The target is a thioredoxin fold domain-containing protein from Bacteroidota.

Target sequence: MILGSLVLSSHCFSQLKEYSFPEIDSLQQVEPRKTVVFIHTSWCTYCSMMNKSVFGDEKIADILNEKYYYVPLDAEGEKNIDFAGKTFKFIPNGMNTGIHELATALGTIDGKLSYPTLVILNEKYEIVFQYGGLLDRESVKEILLN

Starting antibody Fv, numbered sequentially along each of VH and VL: VH: QVQLQESGAEVMKPGASVKISCKATGYTFTNNFMEWVKQRPGHGLEWIGEIDPEIGKAYYNEKFKGKATFTADTSSNTAYMQLSSLTSEDSAVYYCARGSDYLLYWGQGTTLTVSS VL: DIELTQSPATLSVTPGDSVSLSCRASQSIDMLLHWYQQKSHESPRLLIKYANTLESGIPSRFSGSGSGTDFTLSINSVETEDFGMYFCQQSSDSTYTFGGGTKLEIK

Computed backbone of the complex, before any changes:
């Protein structure tokens, strides 16, 4: 059984570098970059499609790795997230449901949070781009270059 | 309106090399990937690979590594594909296309005939 | 590589008939499946993206369905301009592949 980063040699496991929000806080101190946040859920079909066709694409990964910090965010993730000097928590809203505070804070567009949502933050953590819905590779490349 | 204009038909001998061009108009050339596709008569379509004109980096279907080489000239908004060590198996129509998950805009095709 | 198998290889119909073309993937590709039409001496033309989304400018008699491994392109009331080749293409991994095609011809 192959474990660890050096033993996965024949596929794209390490193509797109994924960061956590606490890592971004530290990294902004030494290498400021914009942050791309991909807000998703485990059941979202469009999210799965984008993970395969966009974020699993070597060419998009090259752009993101060079120019951005890429952070996937599970909108139904239950772990606390420390970011920008604040702790964000999972907020239950039913018996077995809930939404993470950070997903609401970053991904709400016109009072609604949908999946997937792509968010770009500048180096000061200000939202400079938001879009809810399926994006193809061409659209993502265009967004990342502007 | 997006247009992709390919270079004209080529007749080549085995062992030669050929360079096919694809001039892009109607969009910002560096914002999008350029795809290359092979179609042999009576056969399906084969994706050869693509180039990112922004950084000049090419990505190849493993089947075509060593056969095809992609370049892009951002000053002329033109992508190029060079095919080396030509054989009769390389006789086909070659398309450039503007890429995404799907191929929306296509060149008119360049017919390559390799005959001894 | 992900293999796409199209069937039938040839489908002979009369204008006005409704038809379905099949594309089967060797592994699940979710809805990352796209359909093209190619008429004689022309470049391919995108019809359907993401299994079921009609491209702008394509007649509504074309529709797509399916997810996972089994996909269908349907043409409701075939018109004379619809005869030609039809190809499917997947974008689920970094190496795109096409099906072998279905020829739609007049009976």
């Amino acid at each position: 059984m192959i474990l660890g980063s050096l033993v996965l040699s024949s596929h794209c496991f390490s193509q797109l570098k994924e960061y956590s929000f606490p890592e971004i806080d530290s990294l902004q101190q030494v290498e400021p970059r914009k942050t791309v946040v991909f807000i998703h859920t485990s059941w979202c079909t469009y999210c799965s499609m984008m993970n395969k066709s966009v974020f699993g694409d070597e060419k998009i990964a090259d752009i993101l790795n060079e120019k951005y910090y890429y952070v996937p965010l599970d909108a139904e993730g239950e772990k606390n997230i420390d970011f920008a000097g604040k702790t964000f928590k999972f907020i239950p809203n039913g018996m077995n449901t809930g939404i993470h505070e950070l997903a609401t804070a970053l991904g709400t567009i016109d009072g609604k949070l949908s999946y997937p949502t792509l968010v770009i933050l500048n180096e000061k953590y200000e939202i400079v781009f938001q879009y809810g819905g399926l994006l193809d590779r061409e659209s993502v490349k265009e967004i990342l270059l502007n | 309106q997006v247009q992709l204009q390919e270079s004209g038909a080529e007749v080549m001998k085995p062992g030669a090399s050929v360079k096919i061009s694809c001039k892009a108009t109607g969009y910002t050339f560096t914002n999008n990937f350029m795809e290359w596709v092979k179609q042999r008569p009576g056969h399906g379509l084969e994706w050869i690979g693509e180039i990112d004109p922004e950084i000049g980096k090419a990505y190849y279907n493993e089947k075509f590594k060593g056969k095809a080489t992609f370049t892009a000239d951002t000053s002329s908004n033109t992508a190029y594909m060079q095919l080396s060590s030509l054989t009769s198996e390389d006789s086909a129509v070659y398309y450039c296309a503007r890429g995404s998950d799907y191929l929306l805009y296509w060149g008119q095709g360049t017919t390559l005939t390799v005959s001894s | 590589d992900i293999e796409l198998t199209q069937s039938p290889a040839t489908l002979s119909v009369t204008p006005g008939d409704s038809v379905s073309l099949s594309c089967r993937a060797s592994q699940s590709i979710d809805m990352l499946l796209h359909w093209y039409q190619q008429k004689s001496h022309e470049s391919p033309r995108l019809l359907i993206k993401y299994a079921n989304t009609l491209e702008s400018g394509i007649p509504s008699r074309f529709s797509g369905s399916g997810s996972g491994t089994d996909f269908t392109l349907s043409i409701n009331s075939v018109e004379t301009e619809d005869f030609g080749m039809y190809f499917c293409q997947q974008s689920s991994d970094s190496t795109y592949t096409f099906g072998g095609g279905t020829k739609l011809e007049i009976k």

Every structure and every reported effect comes from computational prediction rather than measurement.

## Design 1: VH K57Y

As a result of VH K57Y, predicted affinity toward the target is lost. In CDR-H2 of the parent sequence, VH K57 forms a salt bridge with the target's helical residue D62. Tyrosine cannot supply that positive charge, which may explain why no reliable complex is modelled.

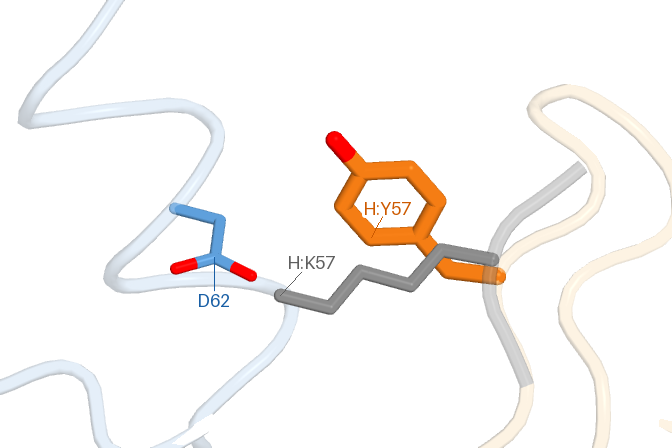
VH K57Y beside target D62, with the old side chain in gray, the new one in orange and target residues in blue. Only one of the repeated predictions is pictured each time, with dashes for its possible hydrogen bonds; the text goes by what most predictions agree on, which may be fewer bonds.

## Design 2: VH Y102Q

With VH Y102Q, predicted affinity is diminished relative to the parent sequence. VH Y102, in CDR-H3, hydrogen bonds to D136 in a target loop. The variant has no dependable pose. Glutamine can also donate hydrogen bonds, so the reach or rigidity of the tyrosine probably matters.

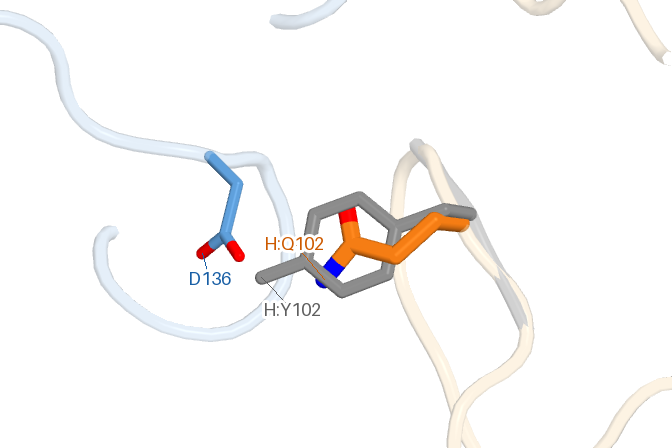
VH Y102Q laid onto the earlier design's pose, with target D136.

## Design 3: VH G99A

The replacement VH G99A is predicted to be affinity-reducing. This CDR-H3 glycine only grazes target R137 and E138, yet adding a methyl group leaves the complex uncertain. The loop may need the space or backbone freedom that glycine provides.

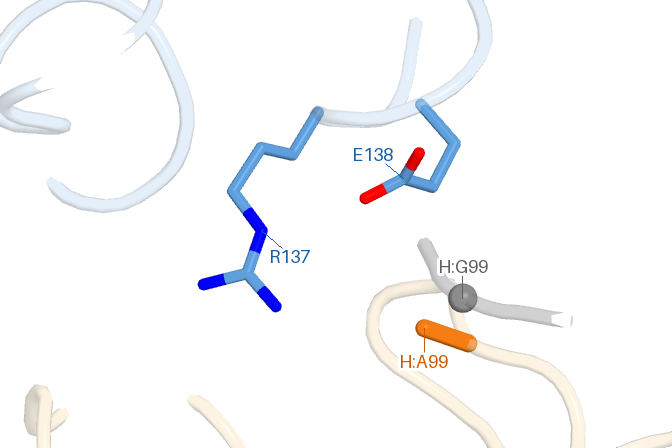
VH G99A with target R137 and E138.

## Design 4: VH D52E

VH D52E results in a loss of computed affinity. VH D52, in CDR-H2, forms a salt bridge with K141 on a target helix. Glutamate keeps the charge but yields no trustworthy pose, suggesting that the pairing depends on the shorter side chain.

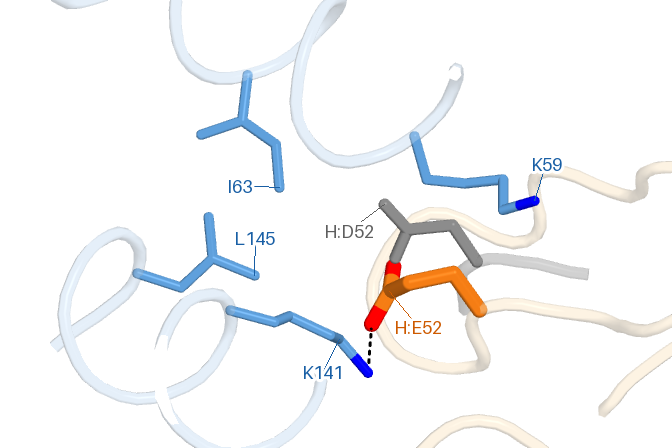
VH D52E with target K59, I63, K141 and L145.

## Design 5: VH Y59F

With VH Y59F, predicted affinity improves over the parent sequence. The CDR-H2 tyrosine rests against target E58 and K59 and hydrogen bonds to D62, whereas phenylalanine loses that bond and only brushes the first two residues. Nearby, VH K57 gains a salt bridge with target E58 and packs against D62. Removing the hydroxyl may let this lysine settle better against the acidic face of the helix. The replacement is carried forward.

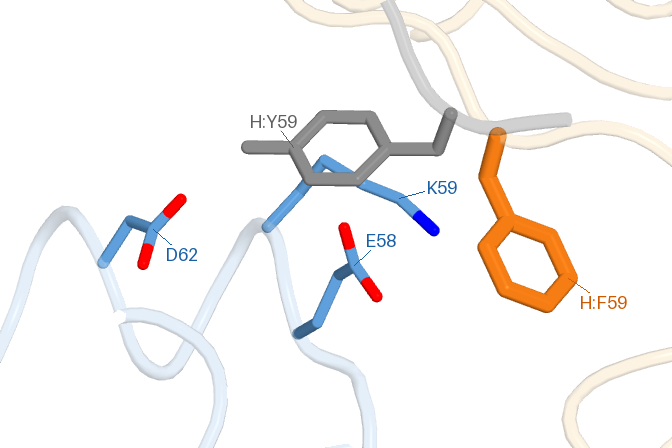
VH Y59F with target E58, K59 and D62.

## Design 6: VH N32S

VH N32S is predicted to be strongly affinity-enhancing. In CDR-H1, asparagine and serine both pack against target E138 and hydrogen bond to it, but the serine also makes a backbone hydrogen bond to target K141, present at the start and absent from the parent sequence. Meanwhile, VH F33 loses its packing with target I60, and VH K57 gives up its newly gained contacts.

The smaller side chain may seat the loop more comfortably on the helix, although these contacts do not account for so large a gain. VH S32 joins VH F59 in the parent sequence.

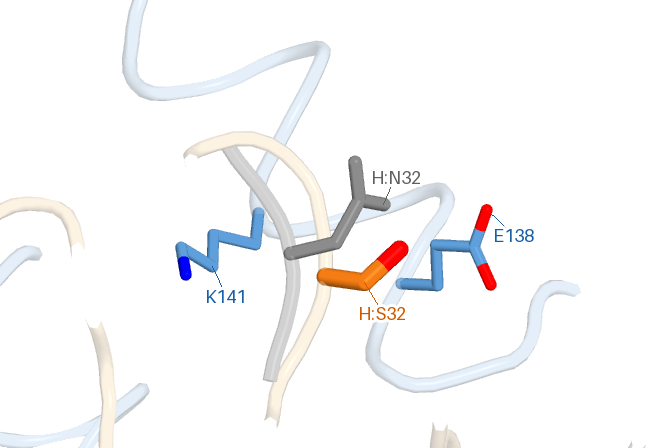
VH N32S with target E138 and K141.

## Design 7: VH Y102D

As a result of VH Y102D, much of the predicted affinity is lost. The tyrosine's hydrogen bond to target D136 gives way to an unresolved binding pose. As with glutamine, a smaller polar residue seems unable to stand in for the phenolic side chain, and aspartate may additionally repel D136.

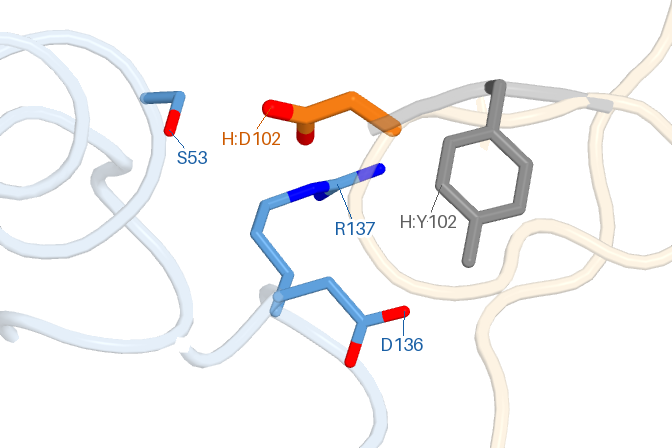
VH Y102D laid onto the earlier design's pose, with target S53, D136 and R137.

## Design 8: VH G99H

Under VH G99H, modelled affinity falls far below that of the parent sequence. The glycine now makes only a glancing contact with target E138, and the histidine variant cannot be placed reliably. If there is little room for alanine, an imidazole ring is unlikely to fit.

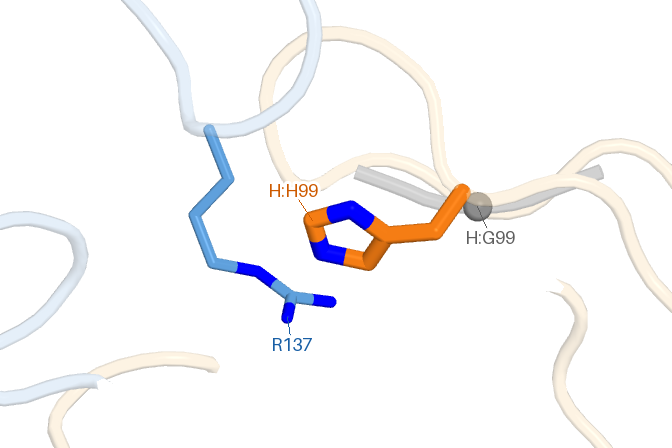
VH G99H laid onto the earlier design's pose, with target R137.

## Design 9: VH F33V

VH F33V is computed to be strongly affinity-reducing. The CDR-H1 phenylalanine packs against target K59, R137 and K141, linking two helical segments. A broad ring suits the long aliphatic stems of these basic residues. Valine is probably too small to span them, and no convincing complex emerges.

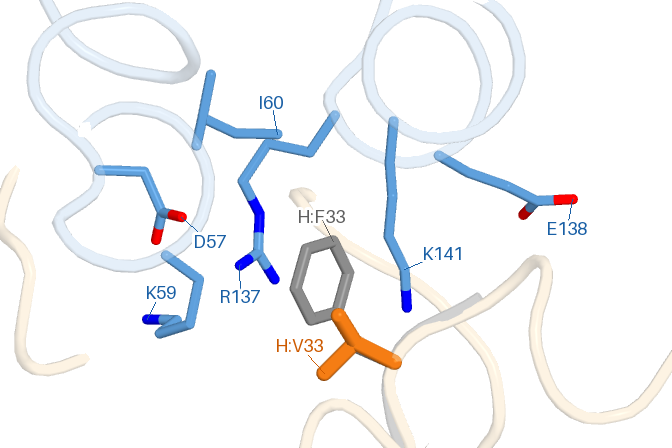
VH F33V laid onto the earlier design's pose, with target D57, K59, I60, R137, E138 and K141.

## Design 10: VH S100G

VH S100G results in a large loss of predicted affinity. In CDR-H3, the serine hydrogen bonds to target D136, packs against D136 and E138, and makes hydrogen bonds involving the backbone at R137 and E138. Glycine retains only faint contact with all three.

The losses spread: VH S32 no longer bonds to target K141, VH D101 to the backbone of target R137, or VH Y102 to target D136. The serine therefore appears to organize its neighbours where the target's loop enters a helix.

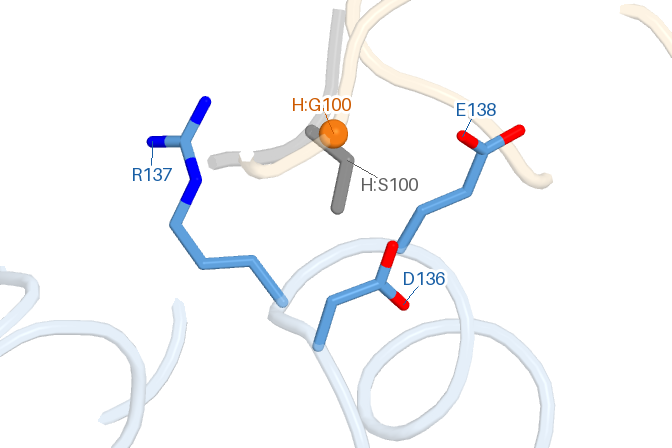
VH S100G with target D136, R137 and E138.

## Design 11: VH G99E

With VH G99E, predicted affinity is sharply diminished from the parent sequence. Glycine's marginal contact with target E138 is exchanged for an uncertain pose. Charge repulsion could contribute, but the results with alanine and histidine point more to crowding or backbone strain.

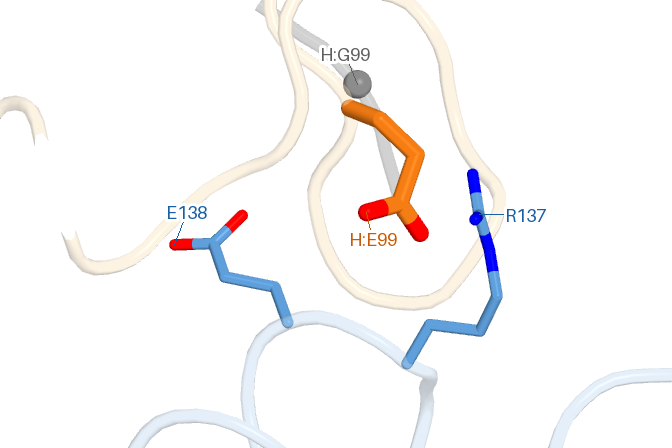
VH G99E laid onto the earlier design's pose, with target R137 and E138.

## Design 12: VL L32W

VL L32W is expected to be strongly affinity-reducing. The CDR-L1 leucine lies against M49, K52 and S53 on a target helix. Tryptophan is also hydrophobic but much bulkier, and the absence of a reliable pose suggests that it overfills this site.

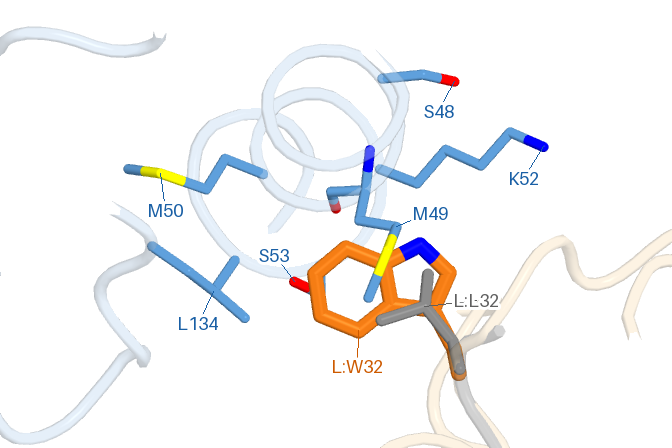
VL L32W laid onto the earlier design's pose, with target S48, M49, M50, K52, S53 and L134.

## Design 13: VH E54H

As a result of VH E54H, predicted affinity is gained. Both glutamate and histidine at this CDR-H2 position pack against the target's helical residue L145, and VH D52 now also packs against target K59. A largely uncharged ring is plausibly a better neighbour for leucine than a carboxylate is. The replacement enters the parent sequence.

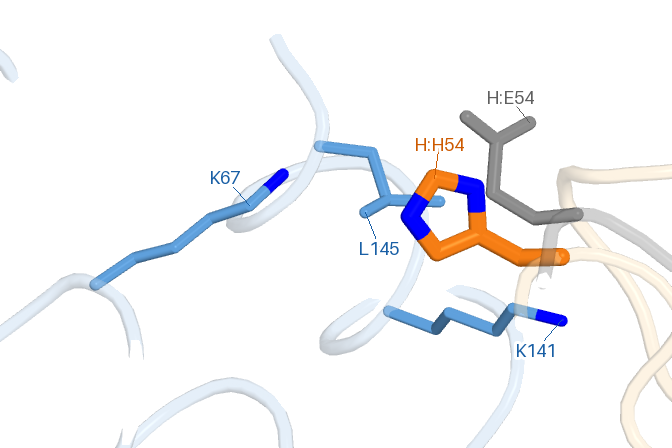
VH E54H with target K67, K141 and L145.

## Design 14: VL S94R

Under VL S94R, computed affinity drops well below that of the parent sequence. The CDR-L3 serine has no persistent contact with the target, and the arginine variant has no dependable pose. The contacts do not explain the result, although a long, charged side chain could disturb the loop or the neighbouring interface.

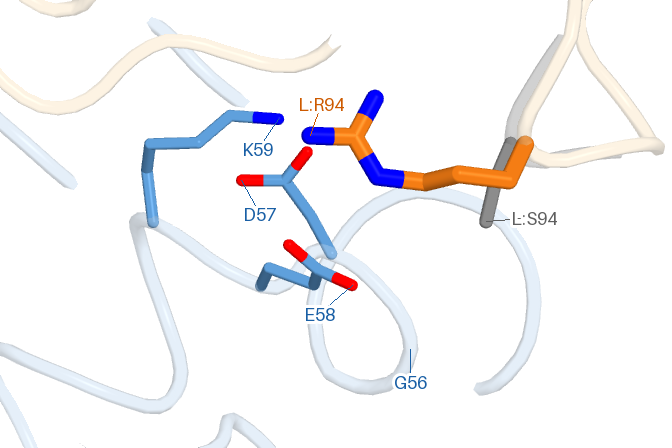
VL S94R laid onto the earlier design's pose, with target G56, D57, E58 and K59.

## Design 15: VH F33Y

VH F33Y is predicted to be affinity-reducing. Tyrosine preserves the phenylalanine's packing against target K59, R137 and K141 and adds a hydrogen bond to D57 in a target loop, while VH I55 gains contact with target K59. These additions do not explain the decline, but partly burying a hydroxyl may cost more than its bond returns. Taken with valine, the result suggests a preference for a nonpolar aromatic ring.

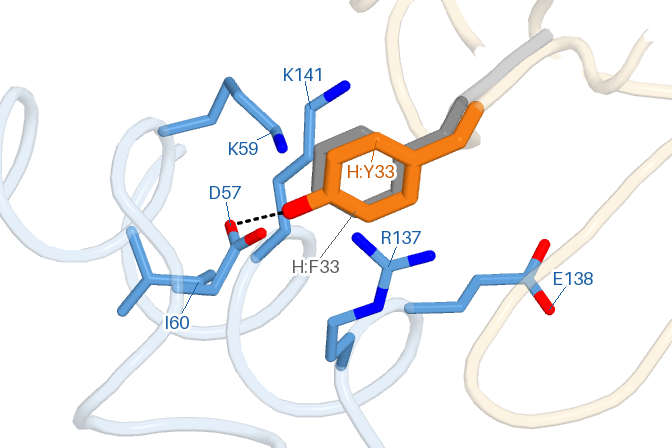
VH F33Y with target D57, K59, I60, R137, E138 and K141.

## Design 16: VH G99T

VH G99T results in a large loss of modelled affinity. Where glycine just reaches target E138, the branched threonine leaves the binding pose undetermined. Small, aromatic, acidic and polar replacements all fare worse here, consistent with a need for glycine's size or flexibility.

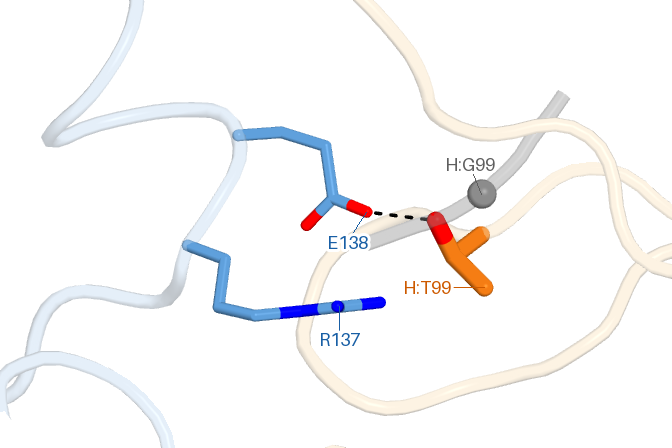
VH G99T laid onto the earlier design's pose, with target R137 and E138.

## The resulting antibody and the target's preferences

The best design combines VH Y59F, N32S and E54H. Its predicted affinity is far above that of the starting antibody, and its interface is modelled with confidence.

Final sequence: VH: QVQLQESGAEVMKPGASVKISCKATGYTFTNSFMEWVKQRPGHGLEWIGEIDPHIGKAFYNEKFKGKATFTADTSSNTAYMQLSSLTSEDSAVYYCARGSDYLLYWGQGTTLTVSS VL: DIELTQSPATLSVTPGDSVSLSCRASQSIDMLLHWYQQKSHESPRLLIKYANTLESGIPSRFSGSGSGTDFTLSINSVETEDFGMYFCQQSSDSTYTFGGGTKLEIK

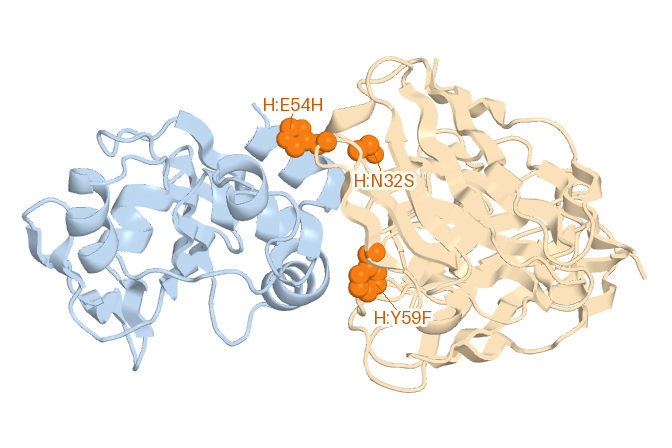
The final complex, with the target in pale blue, the binder in pale orange and side chains that differ from the start as orange spheres.

The predictions favor an interface centred on target D136, R137, E138 and K141. In CDR-H3, they favor glycine at VH 99, a small hydrogen-bonding serine at VH 100 and tyrosine at VH 102. In CDR-H1, they favor serine at VH 32 against target E138 and phenylalanine at VH 33 across the target's basic side chains.

Complementary charges surround this centre in the model: the short VH D52 pairs with target K141, and VH K57 with target D62. VH E35, E50 and D101 pair with target R137, VH R98 with target E138, and VL D30 with target K52, although these five binder positions are untested. Toward the edges, the predictions favor histidine at VH 54 against target L145, phenylalanine at VH 59 against target E58, and the moderate bulk of leucine at VL 32 against target M49.

They disfavor adding a side chain at VH 99, removing the one at VH 100, shrinking VH 33 or VH 102, lengthening VH D52, losing the charge at VH 57, and introducing tryptophan at VL 32 or arginine at VL 94. At both VH 33 and VH 59, they favor the plain phenyl ring even though tyrosine offers an extra hydrogen bond.